# Editing a nanobody against a thioredoxin family protein

The target, a thioredoxin family protein from Pseudomonadota: MLRVLSLAFGFALPLPAIADKYLLMAEENGCYWCALWNEEISHIYPKTIEGQTTPLRRYDLHGETPDVEFVRKAHFTPTFILVDNGRDKGRVEGYPGEDFFWSLLTMMFERANISLEKES

The starting nanobody, numbered sequentially along its chain: QVQLQESGGGLVQAGGSLRLSCAASGSTLSPLWAGWYRQAPGKEREQVAGIDFRGNIAYADSVKGRFTISRDNDTVYLQMNSLKPEDTAVYYCAAIFPDPDDPNLLRMYWGQGTQVTVSS

Predicted starting complex, target first:
Amino acid sequence: MLRVLSLAFGFALPLPAIADKYLLMAEENGCYWCALWNEEISHIYPKTIEGQTTPLRRYDLHGETPDVEFVRKAHFTPTFILVDNGRDKGRVEGYPGEDFFWSLLTMMFERANISLEKES
Amino acid sequence: QVQLQESGGGLVQAGGSLRLSCAASGSTLSPLWAGWYRQAPGKEREQVAGIDFRGNIAYADSVKGRFTISRDNDTVYLQMNSLKPEDTAVYYCAAIFPDPDDPNLLRMYWGQGTQVTVSS
């Protein structure tokens, strides 16, 4: 009896590094406030401690929904959603302008227990 | 359900003053952020002033030194002095509140607007 069962184990491809924490922006075509956020914030965001702590990700409100455990679906654009370990940790519907976005984001971090500094 | 109601608009001569009020109902929570916007015919809605829960305040350059935003618990005010014909617009208040049923959802609400007309 010469049956050798070769089990082909799939290669364990390294998964892409997914940031544990990120800021998810729901957006859509023709959104004036989304366009304003993109003009005022989007180029600055990755250079800030906020942007380095929670890198920006985007999705089209009318497209494929990200693999996130949402508390509820977004219905407004822009909607900013803090994601931690695939979970919705809080969100703001709307954009209060450049001068207030950062303090609002800080408040979202505080409510979600996300530190802006590396823990020592 | 949170509802915002503006009052205090009207007709005033150039150089005059008006005080706008924005009262919130349907929530026992103070707003996390509140602002005043205006929209003149044929123009985009623009922010003129904002105030957050920490007391940070910002103004549009066009109104600095003439307008003063303030608040008490559930009411936001805009004192408008030295009014000019170019201040003619519908004025809207906006505010961000935590959702009563989901404290991690921060939602922006808008009032219906109040007309301000400055005659020369």
């Amino acid at each position: 009896m010469l049956r050798v069962l070769s089990l082909a184990f799939g290669f364990a491809l390294p998964l892409p590094a997914i940031a544990d924490k990120y800021l998810l922006m729901a957006e859509e075509n023709g959104c004036y406030w989304c366009a304003l956020w993109n003009e005022e914030i989007s180029h600055i965001y990755p250079k800030t401690i906020e942007g380095q702590t929670t890198p920006l990700r985007r999705y089209d409100l009318h497209g494929e929904t990200p693999d996130v455990e949402f508390v509820r679906k977004a219905h407004f654009t822009p909607t900013f959603i803090l994601v931690d370990n695939g979970r919705d940790k809080g969100r703001v519907e709307g954009y209060p302008g450049e001068d207030f976005f950062w303090s609002l984001l800080t408040m979202m971090f505080e409510r979600a227990n996300i530190s802006l500094e590396k823990e020592s | 359900q949170v509802q915002l109601q503006e009052s205090g608009g009207g007709l005033v001569q150039a150089g005059g003053s008006l005080r706008l009020s924005c009262a919130a109902s349907g929530s026992t929570l103070s707003p996390l952020w509140a602002g005043w916007y205006r929209q003149a015919p044929g123009k985009e809605r623009e922010q003129v002033a904002g105030i957050d829960f920490r007391g940070n305040i910002a103004y549009a350059d066009s109104v600095k030194g003439r307008f003063t935003i303030s608040r008490d618990n559930d009411t936001v005010y805009l004192q408008m002095n030295s009014l000019k014909p170019e201040d003619t617009a519908v004025y809207y208040c906006a505010a961000i509140f935590p959702d009563p049923d989901d404290p991690n959802l921060l939602r922006m609400y808008w009032g219906q607007g109040t007309q301000v007309t400055v005659s020369s």

Every structure here is modelled, and every verdict on binding is a prediction from that modelled interface, not a measurement.

## Round 1: asparagine 56 to aspartate

Changing the binder's asparagine 56 to aspartate, in CDR2, left predicted affinity about level. Both side chains only grazed the target's Phe100, so the new charge probably had little to act on. The starting design remained the template.

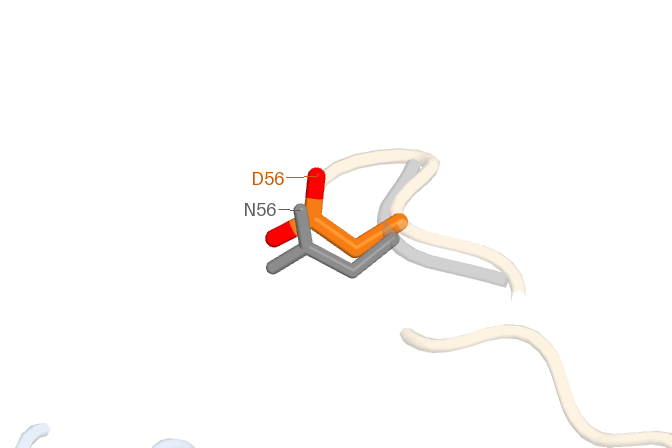
Asparagine 56 to aspartate, with the old side chain gray and the new one orange; target residues, blue in these close-ups, are too distant to appear here. Dashes in these pictures mark polar contacts in a single prediction; the text goes by what most predictions agree on, which may be fewer bonds.

## Round 2: aspartate 102 to asparagine

With aspartate 102 to asparagine, in CDR3, computed binding hardly moved. The residue merely brushed the target's Val71 with or without its charge, and the edit was not kept.

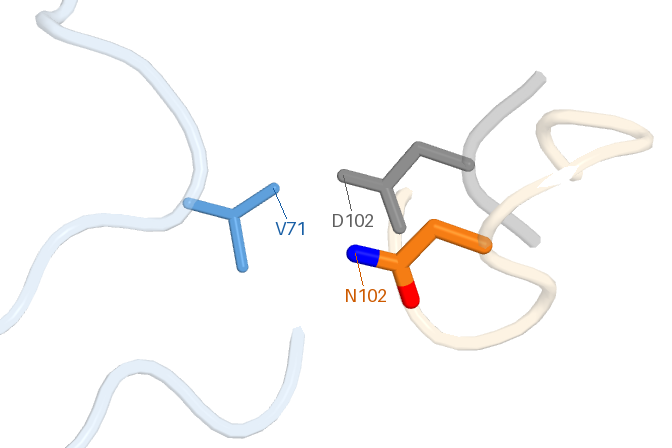
Aspartate 102 to asparagine, beside the target's Val71.

## Round 3: glycine 50 to glutamine

Glycine 50 to glutamine, in CDR2, sent predicted affinity sharply down. Glycine had made only glancing contact with the target's Phe100, whereas glutamine pressed against the ring. More contact did not help, perhaps because the space left by glycine was what let Phe100 settle against the binder.

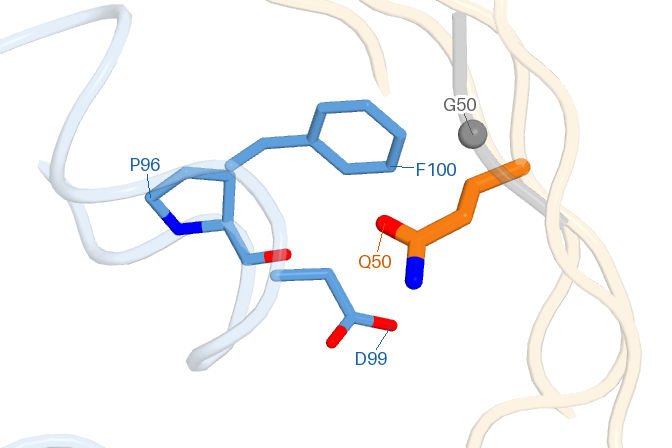
Glycine 50 to glutamine, with the target's Pro96, Asp99 and Phe100.

## Round 4: aspartate 52 to alanine

Computed binding went down with aspartate 52 to alanine, also in CDR2. Aspartate had rested against the target's Phe100 and hydrogen-bonded to its Ser103. Alanine kept the ring contact but could not make the bond, and the binder's neighbouring Phe53 lost its hold on the target's Met107. Either loss may have contributed.

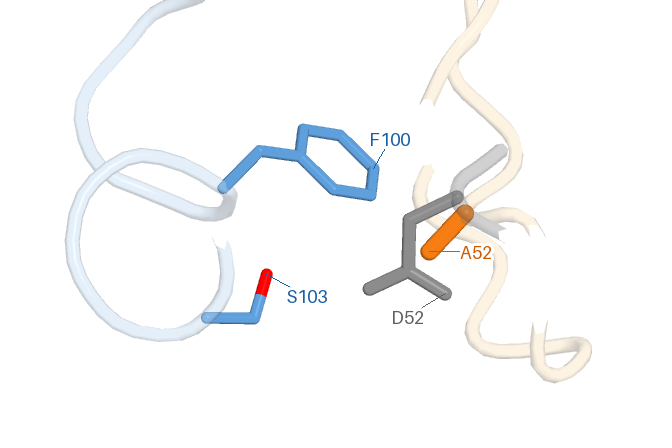
Aspartate 52 to alanine, with the target's Phe100 and Ser103.

## Round 5: glycine 50 to phenylalanine

Glycine 50 to phenylalanine brought a steep fall in predicted affinity. The complex could not be modelled with confidence, so there were no reliable new contacts to read. A rigid ring plausibly had no room so close to the target's Phe100.

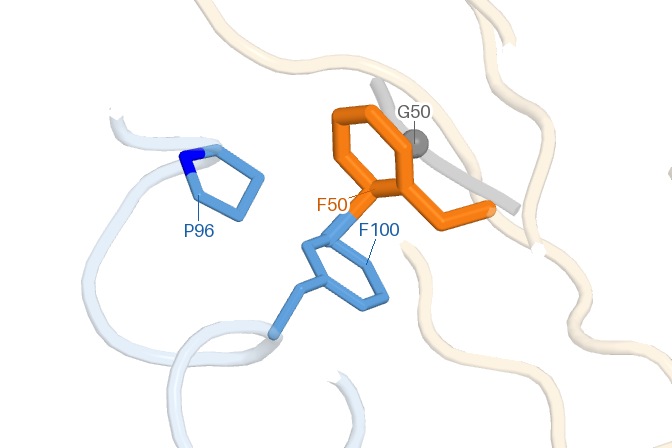
Glycine 50 to phenylalanine, with the target's Pro96 and Phe100.

## Round 6: asparagine 56 to threonine

Asparagine 56 to threonine made no real difference to computed binding. Threonine, like asparagine and aspartate, stayed at the fringe of the target's Phe100, suggesting that several small polar residues suited this position equally.

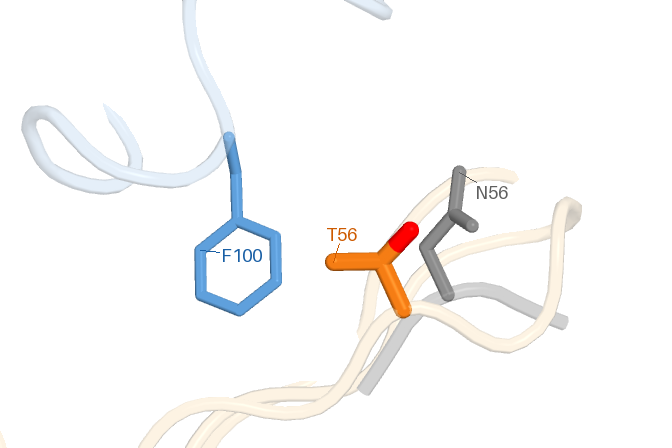
Asparagine 56 to threonine, near the target's Phe100.

## Round 7: leucine 106 to methionine

Predicted affinity rose with leucine 106 to methionine, in CDR3. Both residues made backbone hydrogen bonds with Arg91 and Glu93 on a target strand, and both lay against its Val92. Methionine, however, exchanged leucine's contact with the target's Arg111 for contacts with Met107 and Met108 on the same helix.

A flexible, unbranched side chain probably fitted better into this hydrophobic spot between strand and helix. The model also gained a salt bridge from the binder's Asp102 to the target's Arg72. This design became the template.

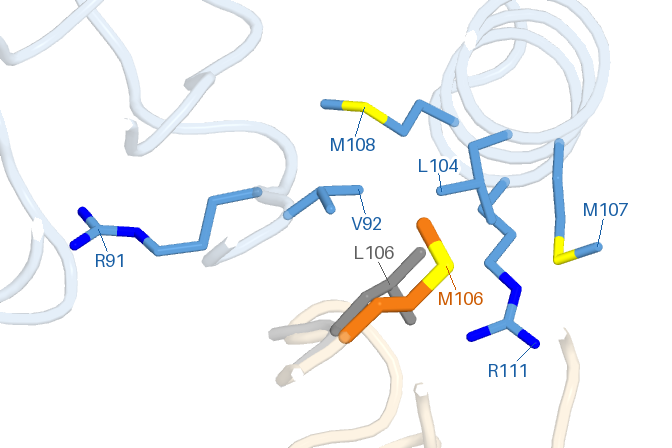
Leucine 106 to methionine, among the target's Arg91, Val92, Leu104, Met107, Met108 and Arg111.

## Round 8: proline 103 to alanine

After proline 103 to alanine, in CDR3, computed binding held steady. The hydrogen bond to the target's Arg111 came from the binder's backbone, so alanine could make it too. The template kept its proline.

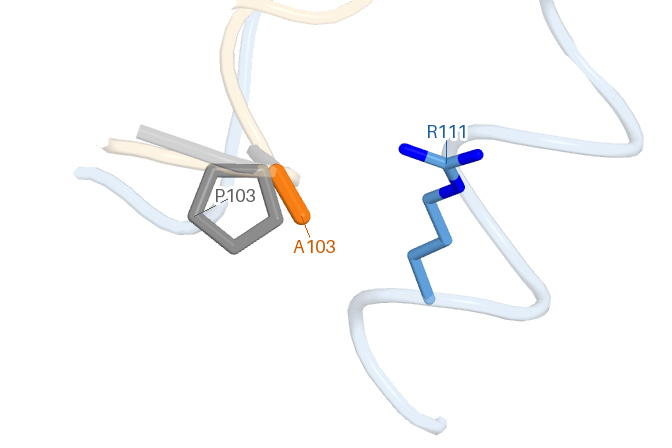
Proline 103 to alanine, beside the target's Arg111.

## Round 9: aspartate 52 to asparagine, asparagine 104 to serine

Together, aspartate 52 to asparagine and asparagine 104 to serine lowered predicted affinity. Asn52 still lay against the target's Phe100, and Ser104, in CDR3, kept the backbone pairing with the target's Arg91. The binder's Arg54 even gained a salt bridge to the target's Glu110. The contacts did not explain the fall, and neither edit could be singled out.

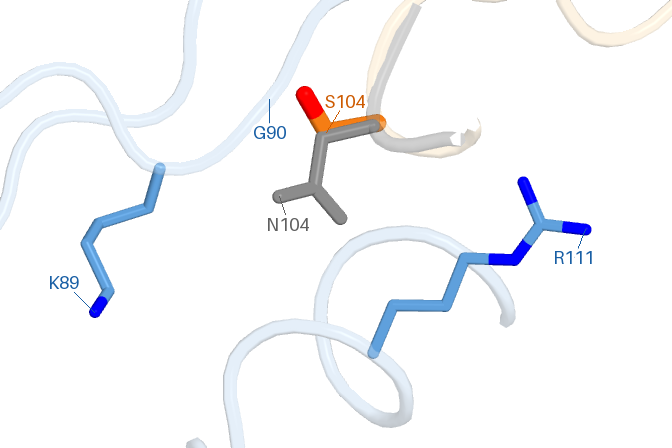
Asparagine 104 to serine, with the target's Lys89, Gly90 and Arg111.

## Round 10: alanine 58 to leucine, asparagine 104 to leucine

Computed binding went far down when alanine 58 to leucine, in CDR2, was paired with asparagine 104 to leucine. The binder's Leu58 touched the target's Asp99 and Phe100, as alanine had. Its Leu104 kept the backbone bond and added contacts with the target's Lys89, Gly90 and Arg111. Crowding at 58 or greasy bulk among charged residues at 104 could each have been costly.

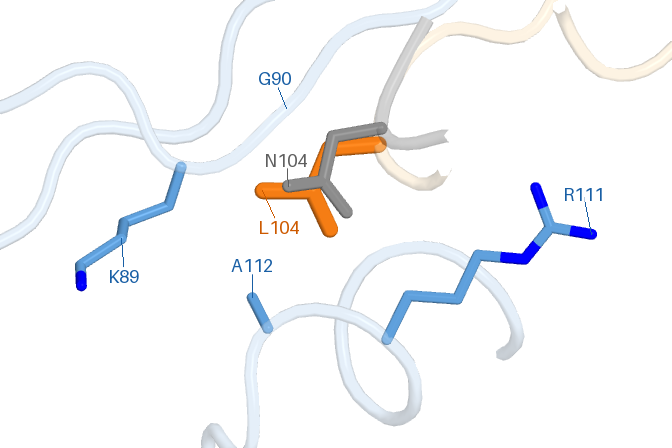
Asparagine 104 to leucine, with the target's Lys89, Gly90, Arg111 and Ala112.

## Round 11: methionine 106 to isoleucine, arginine 107 to lysine

The CDR3 pair methionine 106 to isoleucine and arginine 107 to lysine cut predicted affinity heavily. Isoleucine kept the backbone bonds but touched the target's Arg111 instead of its Met108, much as leucine had. Lysine retained a positive charge yet lost arginine's salt bridge to the target's Glu93, scarcely reaching that residue. Both changes looked unfavorable, though their shares could not be separated.

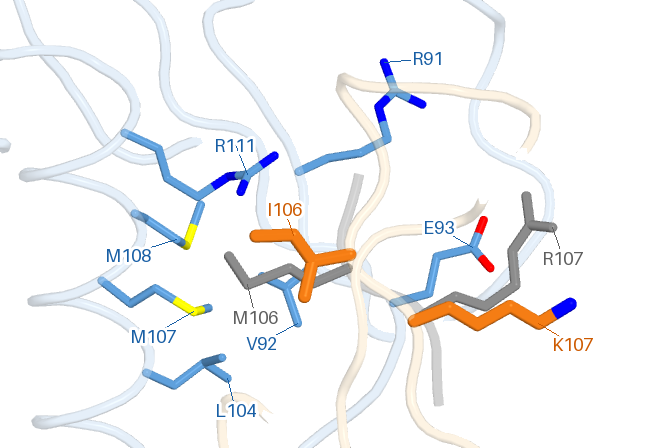
Methionine 106 to isoleucine and arginine 107 to lysine, with target residues including Val92, Glu93, Met107 and Met108.

## Round 12: asparagine 104 to tyrosine

Asparagine 104 to tyrosine left computed binding essentially unchanged. Tyrosine preserved the backbone bond to the target's Arg91 and leaned on its Arg111, to no evident benefit. Size alone was apparently no obstacle here, which cast some suspicion on Leu58 in round 10. The template kept asparagine.

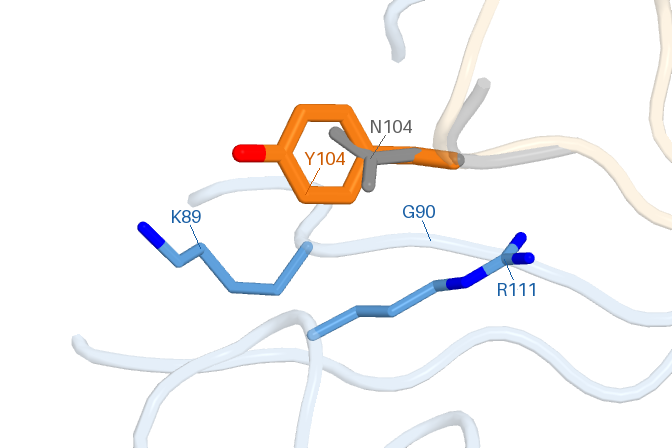
Asparagine 104 to tyrosine, with the target's Lys89, Gly90 and Arg111.

## Round 13: glycine 50 to leucine

Predicted affinity fell a long way with glycine 50 to leucine. Leucine pushed up against the target's Phe100, while the target's Pro96 lost both its contact with the binder's Trp33 and its backbone hydrogen bond to the binder's Gln47. New contacts formed elsewhere but evidently did not compensate. Polar, aromatic and aliphatic replacements had now all fared badly, pointing to a lack of space.

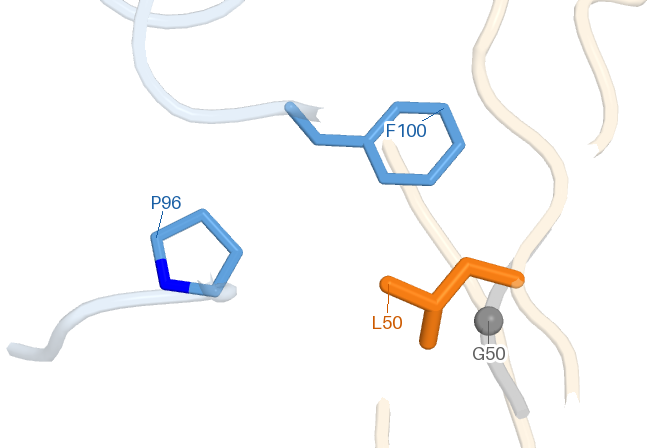
Glycine 50 to leucine, with the target's Pro96 and Phe100.

## Round 14: alanine 58 to leucine, isoleucine 96 to leucine

Combining alanine 58 to leucine with isoleucine 96 to leucine, in CDR3, drove computed binding steeply down. Where alanine had fitted against the target's Asp99 and Phe100, Leu58 only skimmed Asp99. The binder's residue 96 shifted from the target's Pro96 to its Leu104. Leu58 had now featured in two large falls, which suggested it was a poor fit, but it was never tested alone.

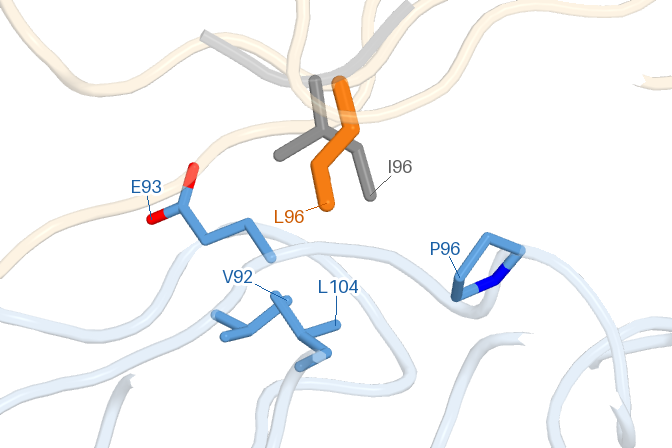
Isoleucine 96 to leucine, with the target's Val92, Glu93, Pro96 and Leu104.

## Round 15: tryptophan 33 to phenylalanine

Computed binding went up with tryptophan 33 to phenylalanine, in CDR1. Both rings sat against the target's Pro96 and Phe100, so the smaller one may simply have fitted this tight hydrophobic patch more comfortably. A salt bridge also appeared between the binder's Arg54 and the target's Glu110. Phe33 joined Met106 in the template.

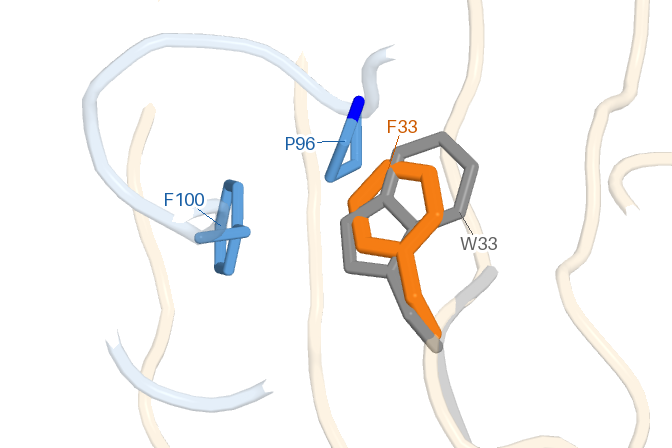
Tryptophan 33 to phenylalanine, against the target's Pro96 and Phe100.

## Round 16: aspartate 52 to lysine

Aspartate 52 to lysine caused a large fall in predicted affinity. Lysine gave up the contact with the target's Phe100 and the hydrogen bond to its Ser103, lying along Ser103 and Met107 instead. The binder's Phe53 lost the target's Met107, as it had with alanine at 52, and the Arg54 salt bridge disappeared. The long, positive side chain probably disturbed the seating of CDR2 on the target helix.

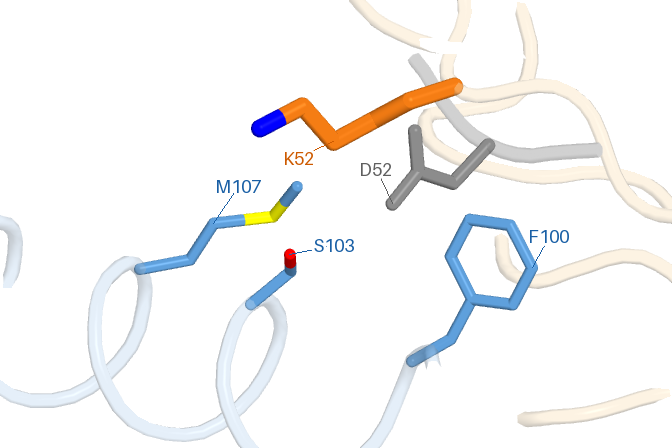
Aspartate 52 to lysine, with the target's Phe100, Ser103 and Met107.

## Round 17: proline 98 to glutamate, arginine 107 to histidine

With proline 98 to glutamate and arginine 107 to histidine, both in CDR3, predicted affinity rose. Proline had hardly reached the target's Arg111, whereas glutamate formed a salt bridge with it. Histidine replaced arginine's salt bridge to the target's Glu93 with a hydrogen bond and added a contact with its Phe76.

A positive charge at 107 was therefore apparently dispensable when another residue could engage Glu93, as lysine had failed to do. Neither edit was tested alone, so the credit stayed with the pair, and both entered the template.

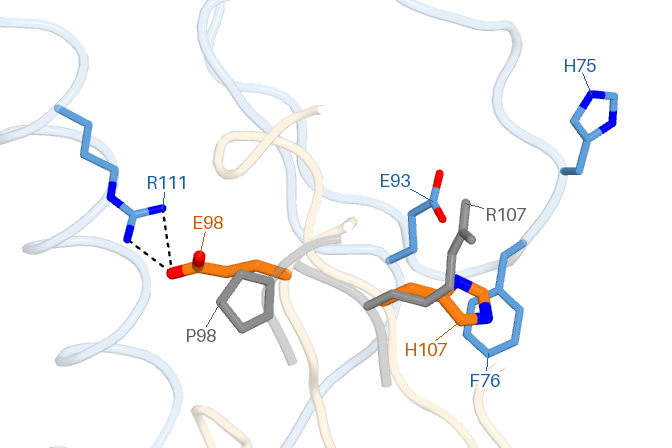
Arginine 107 to histidine and proline 98 to glutamate, with the target's His75, Phe76, Glu93 and Arg111.

## Round 18: proline 103 to asparagine

Computed binding stayed about where it was with proline 103 to asparagine. The backbone hydrogen bond to the target's Arg111 survived, and extra contact with that arginine brought no clear gain. As with alanine, the side chain seemed to matter little, and proline stayed.

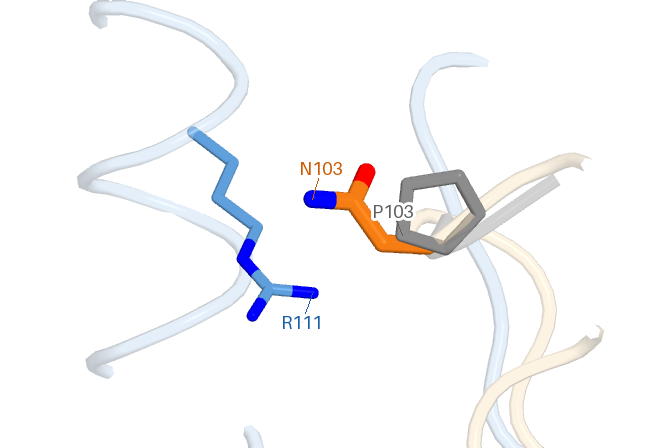
Proline 103 to asparagine, beside the target's Arg111.

## Round 19: isoleucine 51 to phenylalanine

Isoleucine 51 to phenylalanine, in CDR2, neither raised nor lowered predicted affinity appreciably. Although flanked by the sensitive Gly50 and Asp52, this position had only marginal contact with the target's Phe100 before and after, probably because its side chain pointed away. The edit was not carried forward.

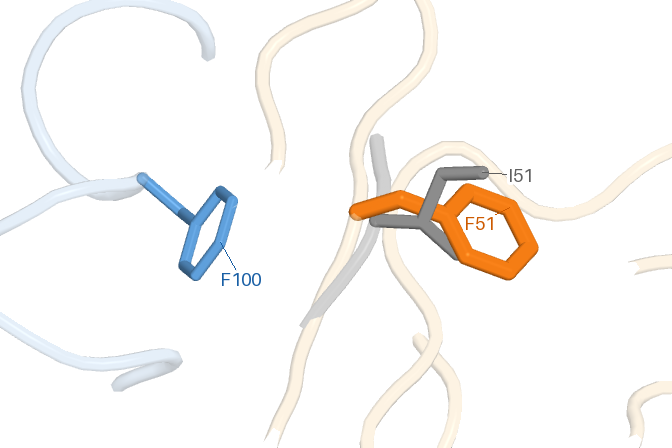
Isoleucine 51 to phenylalanine, near the target's Phe100.

## The final template

The best design came from round 17 and carried tryptophan 33 to phenylalanine, proline 98 to glutamate, leucine 106 to methionine and arginine 107 to histidine. Its modelled interface was confident, and its predicted affinity was far above that of the start.

Its sequence: QVQLQESGGGLVQAGGSLRLSCAASGSTLSPLFAGWYRQAPGKEREQVAGIDFRGNIAYADSVKGRFTISRDNDTVYLQMNSLKPEDTAVYYCAAIFEDPDDPNLMHMYWGQGTQVTVSS

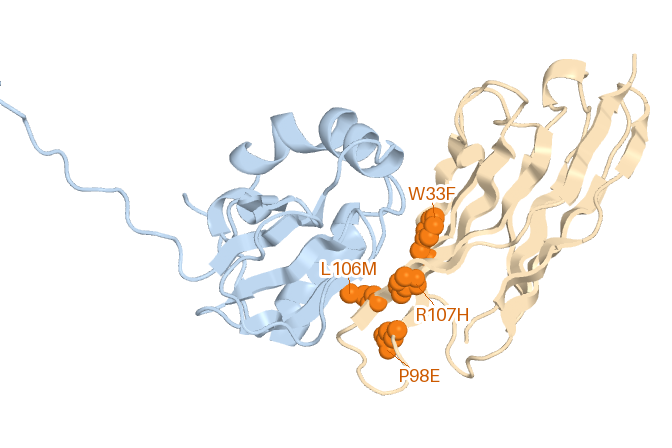
The whole final complex, with the target pale blue, the binder pale orange and the side chains that differ from the start as orange spheres.

## What this target wants from a binder

The predictions favor a CDR3 whose backbone, at binder positions 104, 106 and 108, pairs with the target strand at Arg91 and Glu93. At 106, they prefer methionine, which reaches the target's Met107 and Met108, over branched leucine. They also favor Glu98 and His107 as a pair, with the acid facing the target's Arg111 and the ring meeting its Phe76 and Glu93.

Around the target's Pro96 and Phe100, the models reward fit over bulk: phenylalanine at binder position 33 and glycine at 50. Keeping Ala58 and Ile96 looks safest, though the evidence there came from paired edits. Aspartate is the preferred residue at 52, beside the target's Ser103. The binder's framework Tyr37, Arg45 and Trp110 also meet the target's Trp33, but were never varied.

Binder positions 51, 56, 102 and 103 tolerated the edits tried, as did 104 with tyrosine, without a predicted gain. The predictions argue most clearly against adding a side chain at 50 or putting lysine or alanine at 52, and more tentatively against leucine at 58 or losing the polar link from 107 to the target's Glu93.